The binder covers a surface of a phage protein that is built from short helical segments and the loops beside them, where aliphatic and aromatic side chains lie among charged and polar ones. The binder itself is a helical miniprotein of 93 residues.

Target sequence: MRIWVKMFESNHMIKDLTIEDYSSDTRTHKVYNALEKACVEFDLQKPIWLESTIADFKRTGKTRFTRDCFIEDISFDYLEFHVIEEDY

Starting binder sequence: SEEELRKLKEAILDEALDEFLEAKKDGDLGGIDEDVLKEVIKAAMKHGIRAAKKMIKGFSAKKRRKVFRLIEEFQDAYLEVREKVFGFDDDNQ

On the target, the loops contribute Ile48, Trp49, Phe70 and Ile71 to this surface, and the helices contribute Thr28, Tyr32, Glu51, Ile54, Phe57 and Asp68, among others. All structures here are computed models of the complex, and all outcomes are predictions drawn from them, not measurements. Each mutant is compared with its parent, the best design up to that point.

## Mutant 1: positions 53 and 75

Modeling suggests that, with leucine in place of Lys53 and asparagine in place of Gln75, the binder gains affinity for the target. In helix 3, Lys53 forms a hydrogen bond to the backbone of target Ile71 and a salt bridge with target Asp73, whereas leucine makes no lasting contact. In helix 4, Asn75 does what glutamine does, lying against target Ile48 and Trp49 and hydrogen bonding to the Trp49 backbone. Binder Leu13 also comes to rest on target Glu51.

The shorter amide may make the same contacts with less flexibility to give up, but neither substitution can be credited separately. Both are carried forward in the new parent.

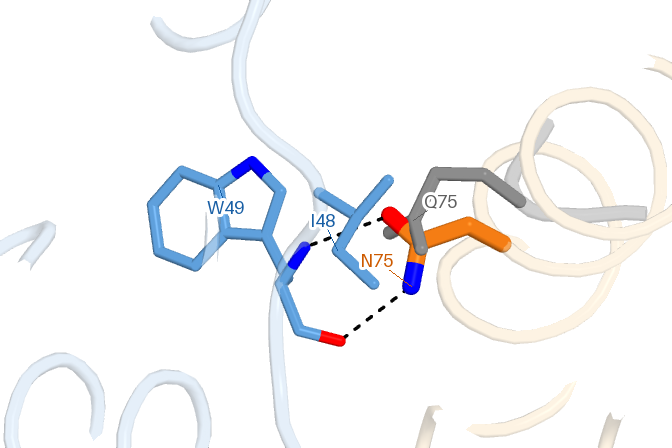
Asparagine in place of binder Gln75, with the old side chain in gray, the new one in orange, and target Ile48 and Trp49 in blue. Each close-up shows one of several predicted models, with close polar atoms joined by dashes; the text goes by what most predictions agree on, which may be fewer bonds.

## Mutant 2: positions 45 and 79

For glutamine in place of Met45 and methionine in place of Leu79, the predicted consequence is a loss of binding. Gln45, in helix 2, keeps the main-chain hydrogen bond with target Glu51 and adds a bond to the backbone of target Trp49. Leu79, in helix 4, touches target Tyr32, Trp49 and Ile54, but methionine misses Tyr32. Binder Leu13 also leaves target Glu51. Branched leucine may fill this hydrophobic patch better than flexible methionine, although either substitution could be responsible. The parent is kept.

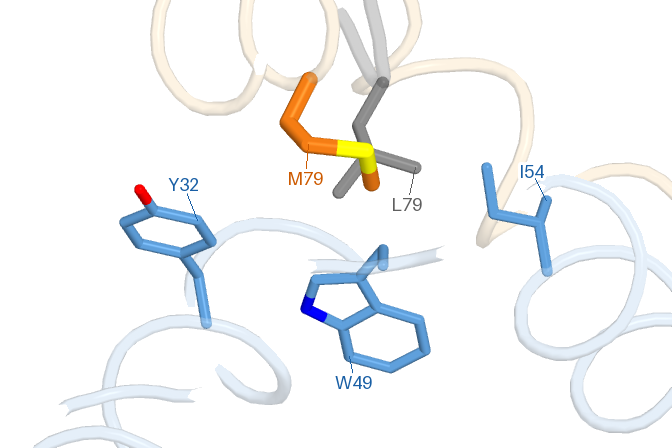
Methionine in place of binder Leu79, beside target Tyr32, Trp49 and Ile54.

## Mutant 3: positions 49 and 89

Relative to the parent, a binder with methionine in place of Ile49 and leucine in place of Asp89 is predicted to bind worse. Met49, in helix 3, preserves isoleucine's packing against target Ile48, Asp68 and Ile71 and its main-chain bond with Asp68, and adds another backbone hydrogen bond to that residue. Loop position 89 has no persistent contact before or after, and the contact of binder Leu13 is again lost. These changes do not readily explain the result, and neither substitution is retained.

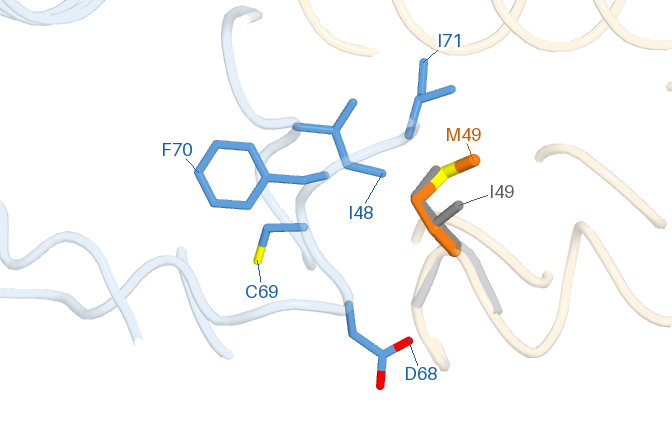
Methionine in place of binder Ile49, among target Ile48, Asp68, Cys69, Phe70 and Ile71.

## Mutant 4: positions 53 and 68

With the binder carrying arginine in place of Leu53 and leucine in place of Phe68, the modeled complex appears about as stable as the parent's. Arg53 hydrogen bonds to the backbone of target Ile71, which a leucine side chain cannot do. Leu68, in helix 4, rests on the same target residue as the phenylalanine it replaces, while binder Leu13 loses its contact. The substitutions may each be neutral, or their effects may cancel. The parent stays.

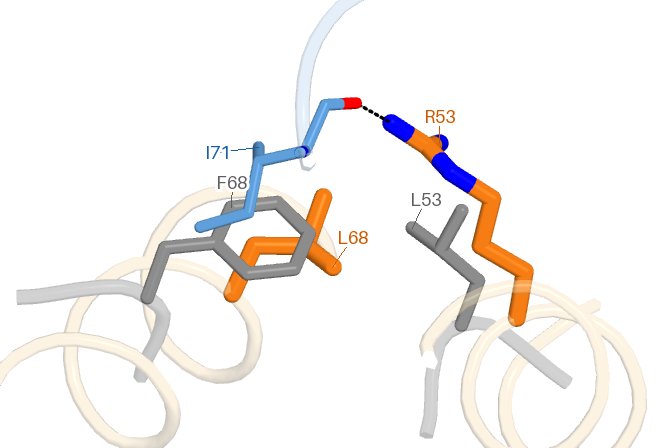
Leucine in place of binder Phe68 and arginine in place of binder Leu53, with target Ile71.

## Mutant 5: position 76

With proline in place of Asp76, the binder's hold on the target is expected to loosen. Asp76 makes a salt bridge with target Lys46 and a backbone hydrogen bond to target Tyr32, and proline exchanges both for simple packing against Tyr32. Binder Phe88 gains a backbone hydrogen bond to target Arg27, and binder Leu13 disengages. Proline has neither a charge nor an amide hydrogen, so the cost plausibly combines a lost ion pair with strain in helix 4. It is not carried forward.

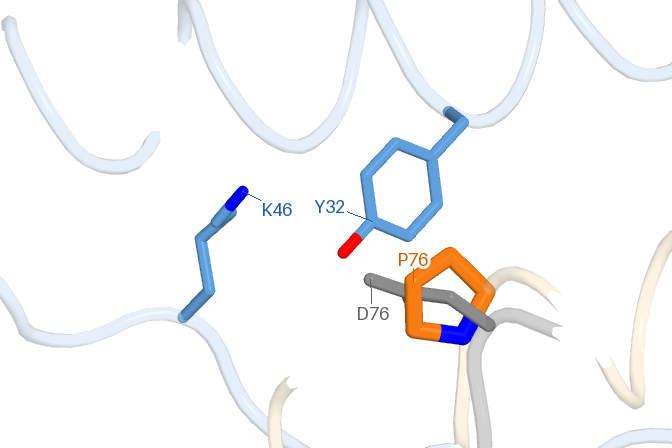
Proline in place of binder Asp76, near target Tyr32 and Lys46.

## Mutant 6: position 75

Modeling suggests that, with tyrosine in place of Asn75, the binder loses a great deal of affinity. Tyrosine hydrogen bonds to the backbones of target Pro47 and Trp49, but its packing moves from Ile48 and Trp49 to Pro47 and Ile48, and the whole binder shifts. New contacts join binder Ile71 to target Ile71, binder Glu83 to target Tyr32, and binder Phe88 to target Arg27.

In exchange, binder Met45 and Arg50 lose their backbone hydrogen bonds to target Glu51 and Asp68, respectively, and binder Leu13 loses its packing. The ring seems too large to fit without displacing the rest of the interface. The parent is kept.

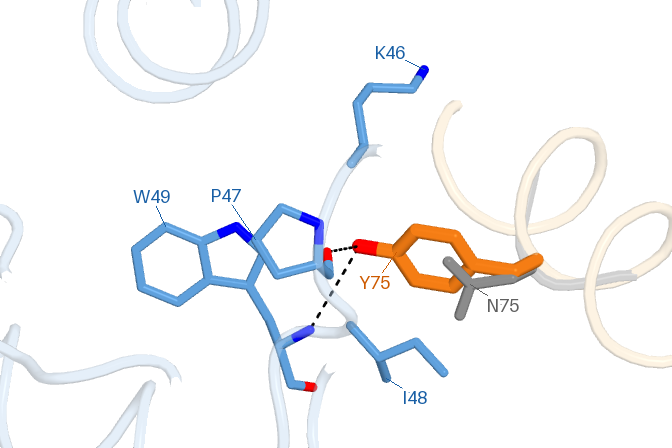
Tyrosine in place of binder Asn75, with the old binder laid onto the new pose beside target Lys46, Pro47, Ile48 and Trp49.

## Mutant 7: positions 14 and 54

For asparagine in place of Asp14 and arginine in place of Lys54, the predicted effect on complex formation is negligible. These binder positions, in helices 1 and 3, make no sustained contact with the target in either form. Binder Leu13 leaves target Glu51 here too, which suggests that losing this contact does not by itself explain the earlier losses. The parent is unchanged.

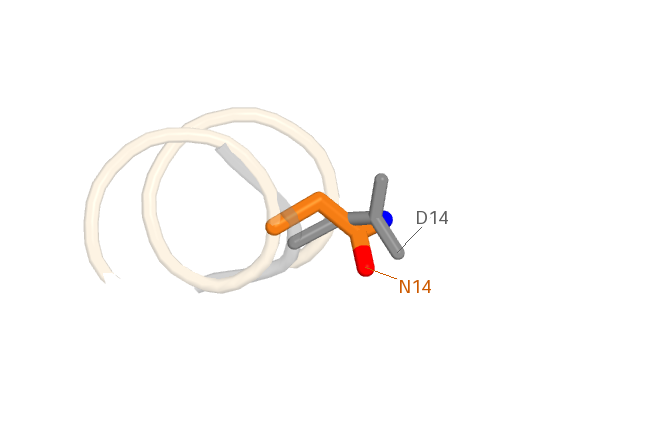
Asparagine in place of binder Asp14, with no target residue close enough to be drawn.

## Mutant 8: positions 2 and 45

Relative to the parent, a binder with lysine in place of Glu2 and glutamine in place of Met45 is expected to bind worse. Position 2, in helix 1, does not engage the target with either charge. Gln45 again keeps the main-chain bond with target Glu51 and adds one to the backbone of target Trp49, while the contact of binder Leu13 lapses.

Suspicion falls on glutamine, which mutant 2 shares, though it is not isolated. Its new hydrogen bond may not repay the cost of stripping water from an amide. Neither substitution is kept.

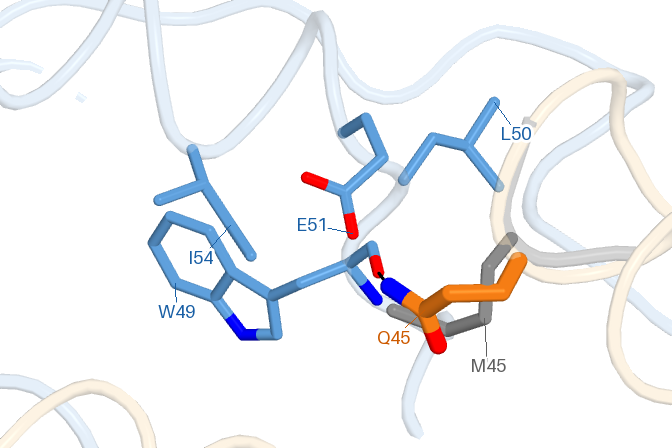
Glutamine in place of binder Met45, beside target Trp49, Leu50, Glu51 and Ile54.

## Mutant 9: positions 75 and 91

With the binder carrying isoleucine in place of Asn75 and glutamine in place of Asp91, the computed complex appears far less stable than the parent's. The binder can no longer be placed reliably on the target, so its new contacts are unknown. In the parent, loop residue Asp91 has no regular partner, whereas Asn75 nestles against target Ile48 and Trp49 and bonds to the latter's backbone. Position 75 is thus the likelier cause, and the parent stands.

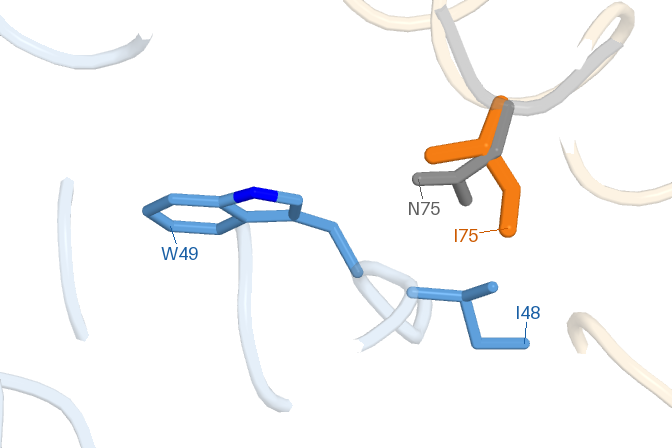
Isoleucine in place of binder Asn75, with the mutant laid onto the parent's pose beside target Ile48 and Trp49.

## Mutant 10: position 53

With arginine in place of Leu53 as the only substitution, the binder's hold on the target is predicted to tighten. Where leucine finds no partner, arginine hydrogen bonds to the backbone of target Ile71, although binder Arg50 gives up a backbone hydrogen bond to target Asp68. A long hydrogen bond donor seems well suited to reaching this loop. The original lysine makes the same bond, however, and the two are never compared directly.

Mutant 4 differs from this one only by leucine at binder position 68, so that smaller side chain apparently cancels the benefit. Arg53 joins Asn75 in the new parent.

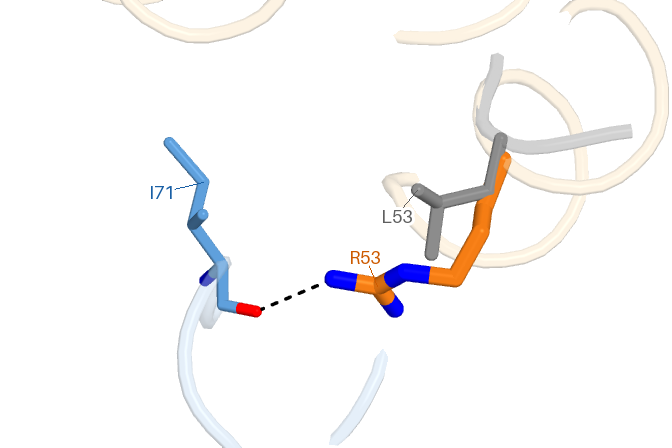
Arginine in place of binder Leu53, with target Ile71.

## Mutant 11: position 47

Modeling suggests that, with lysine in place of His47, the binder retains about the same affinity. Both residues only graze target Asp68 from helix 2, so the added positive charge seems too peripheral to form a useful ion pair. The parent keeps histidine.

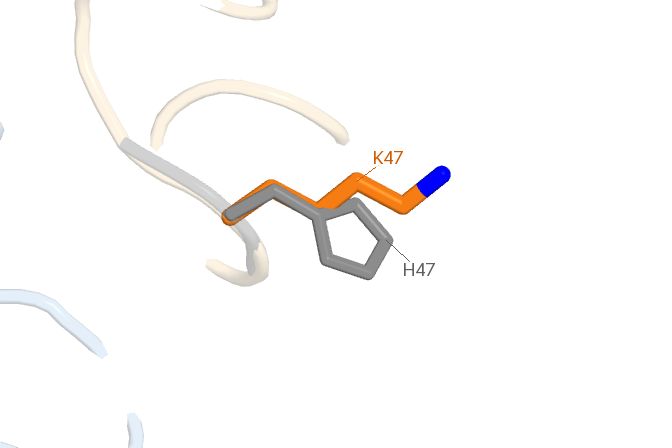
Lysine in place of binder His47, with no target residue near enough to be shown.

## Mutant 12: position 83

Aspartate in place of Glu83 makes essentially no difference to predicted binding. From helix 4, either acid lies against target Thr28 and hydrogen bonds to it. The site evidently tolerates a side chain shorter by one methylene group, and the parent keeps glutamate.

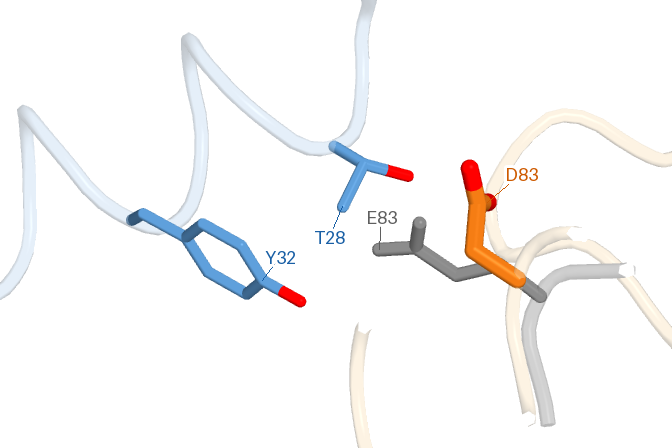
Aspartate in place of binder Glu83, near target Thr28 and Tyr32.

## Mutant 13: position 75

Relative to the parent, a binder with only isoleucine in place of Asn75 is predicted to bind far worse. As in mutant 9, no trustworthy arrangement of the complex emerges, and this time isoleucine alone is responsible. Its side chain cannot reproduce asparagine's hydrogen bond to the backbone of target Trp49, and its β-branched shape may crowd target Ile48 and Trp49. Since tyrosine keeps such a bond yet also fares badly, the position appears to need both polarity and modest size. Asn75 stays.

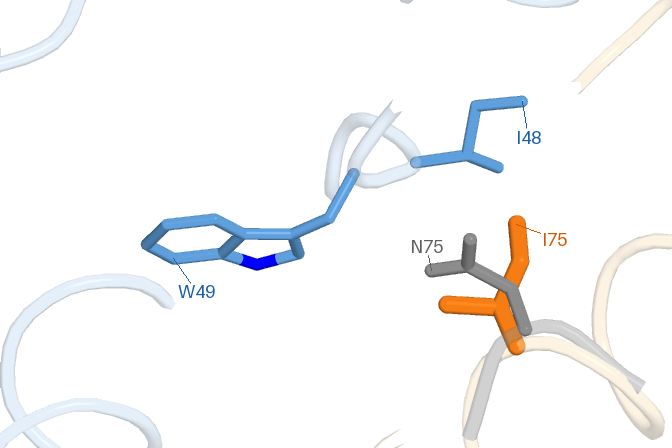
Isoleucine in place of binder Asn75, superposed on the parent's pose with target Ile48 and Trp49.

## Mutant 14: positions 45 and 89

With the binder carrying glutamine in place of Met45 and leucine in place of Asp89, the modeled complex appears less stable than the parent's. Gln45 repeats its bonds to target Trp49 and Glu51. Whereas Asp89 only brushes target Arg27, Leu89 makes a backbone hydrogen bond to it and settles against target Thr28 and Phe57. Binder Tyr78, meanwhile, loses its packing against target Ile54.

Added contacts therefore need not improve a design. Every mutant with Gln45 is predicted to bind worse, though each has a second substitution, and the same holds for Leu89. The parent is retained.

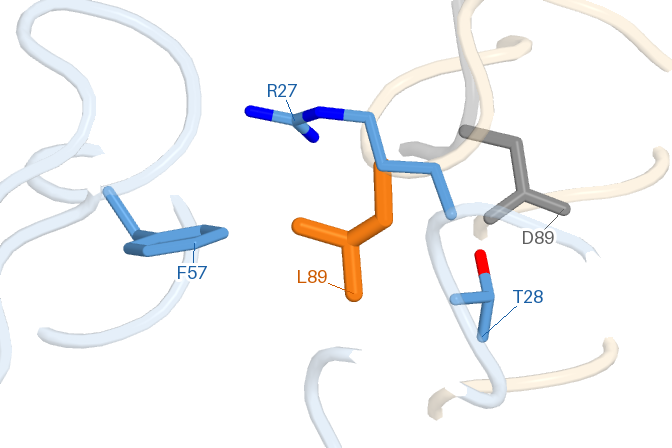
Leucine in place of binder Asp89, beside target Arg27, Thr28 and Phe57.

## Mutant 15: position 90

With serine in place of Asp90, the binder's grip on the target is expected to stay much the same. The aspartate in this loop has no stable contact, and serine makes only a glancing one with target Arg27, apparently too slight to matter. The substitution is not adopted.

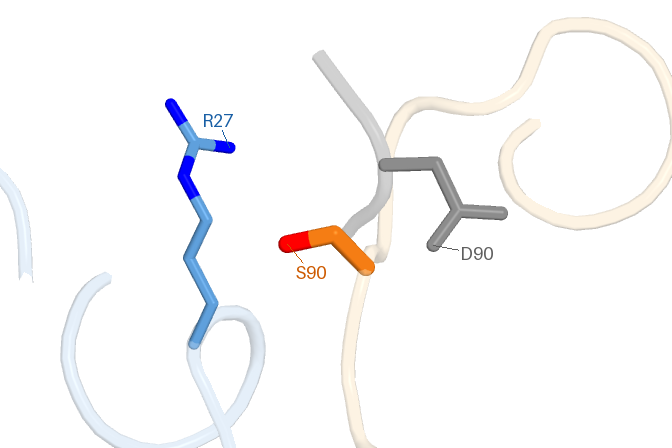
Serine in place of binder Asp90, near target Arg27.

## Mutant 16: position 93

Modeling suggests that, with glutamate in place of Gln93, the binder keeps roughly its affinity for the target. This C-terminal residue makes no lasting contact as either amide or acid, which fits the lack of effect from the added charge. The parent is unchanged.

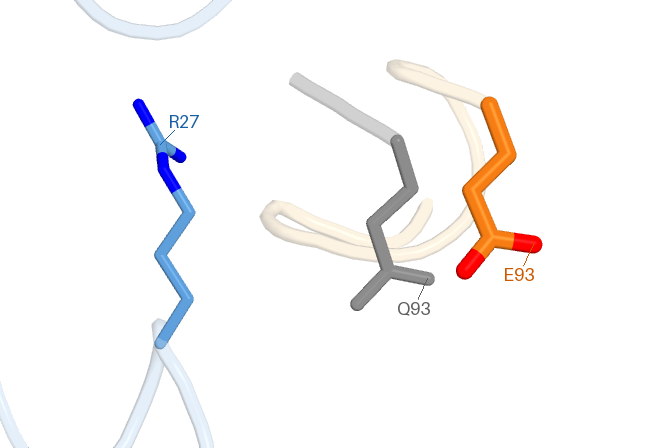
Glutamate in place of binder Gln93, with target Arg27.

## The final design and the target's preferences

The best design overall is mutant 10, which differs from the start by arginine in place of Lys53 and asparagine in place of Gln75. It is predicted to bind far better than the starting binder, and its interface is modeled with confidence.

Final binder sequence: SEEELRKLKEAILDEALDEFLEAKKDGDLGGIDEDVLKEVIKAAMKHGIRAARKMIKGFSAKKRRKVFRLIEEFNDAYLEVREKVFGFDDDNQ

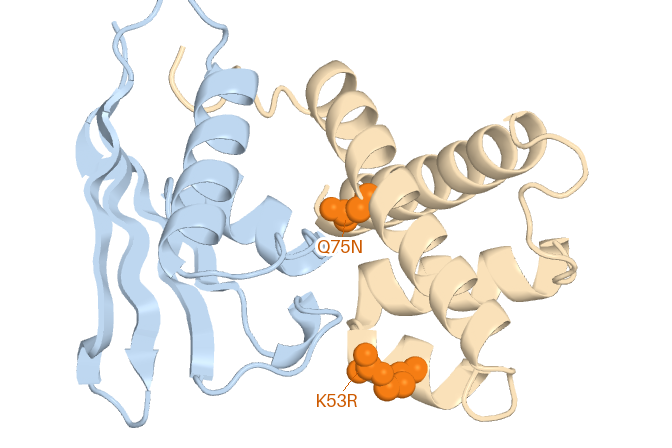
The whole final complex, with the target in pale blue, the binder in pale orange, and the substituted binder side chains Arg53 and Asn75 as orange spheres.

The predictions favor a binder that covers the target's hydrophobic patches and hydrogen bonds to the backbone of its loops. Binder Ile49, Phe68 and Ile71 together cover target Ile48, Phe70 and Ile71, while binder Tyr78, Leu79 and Phe88 cover target Tyr32, Trp49, Ile54 and Phe57. Around them, binder Arg50, Asp76 and Arg82 form salt bridges with target Asp68, Lys46 and Glu51, respectively, although only the Asp76 pair is probed by substitution.

Among the binder positions varied, 75 is the most demanding, and the models favor a small amide there that can reach the backbone of target Trp49. They also prefer arginine to leucine at 53 and phenylalanine to leucine at 68, and they accept either acid at 83. The substitutions tried at binder positions 14, 47, 54, 90 and 93 matter little.

The predictions argue strongly against tyrosine or isoleucine at 75, and plainly against proline at 76. With less certainty, because these substitutions occur only in pairs, they also disfavor glutamine at 45, methionine at 49 or 79, and leucine at 89.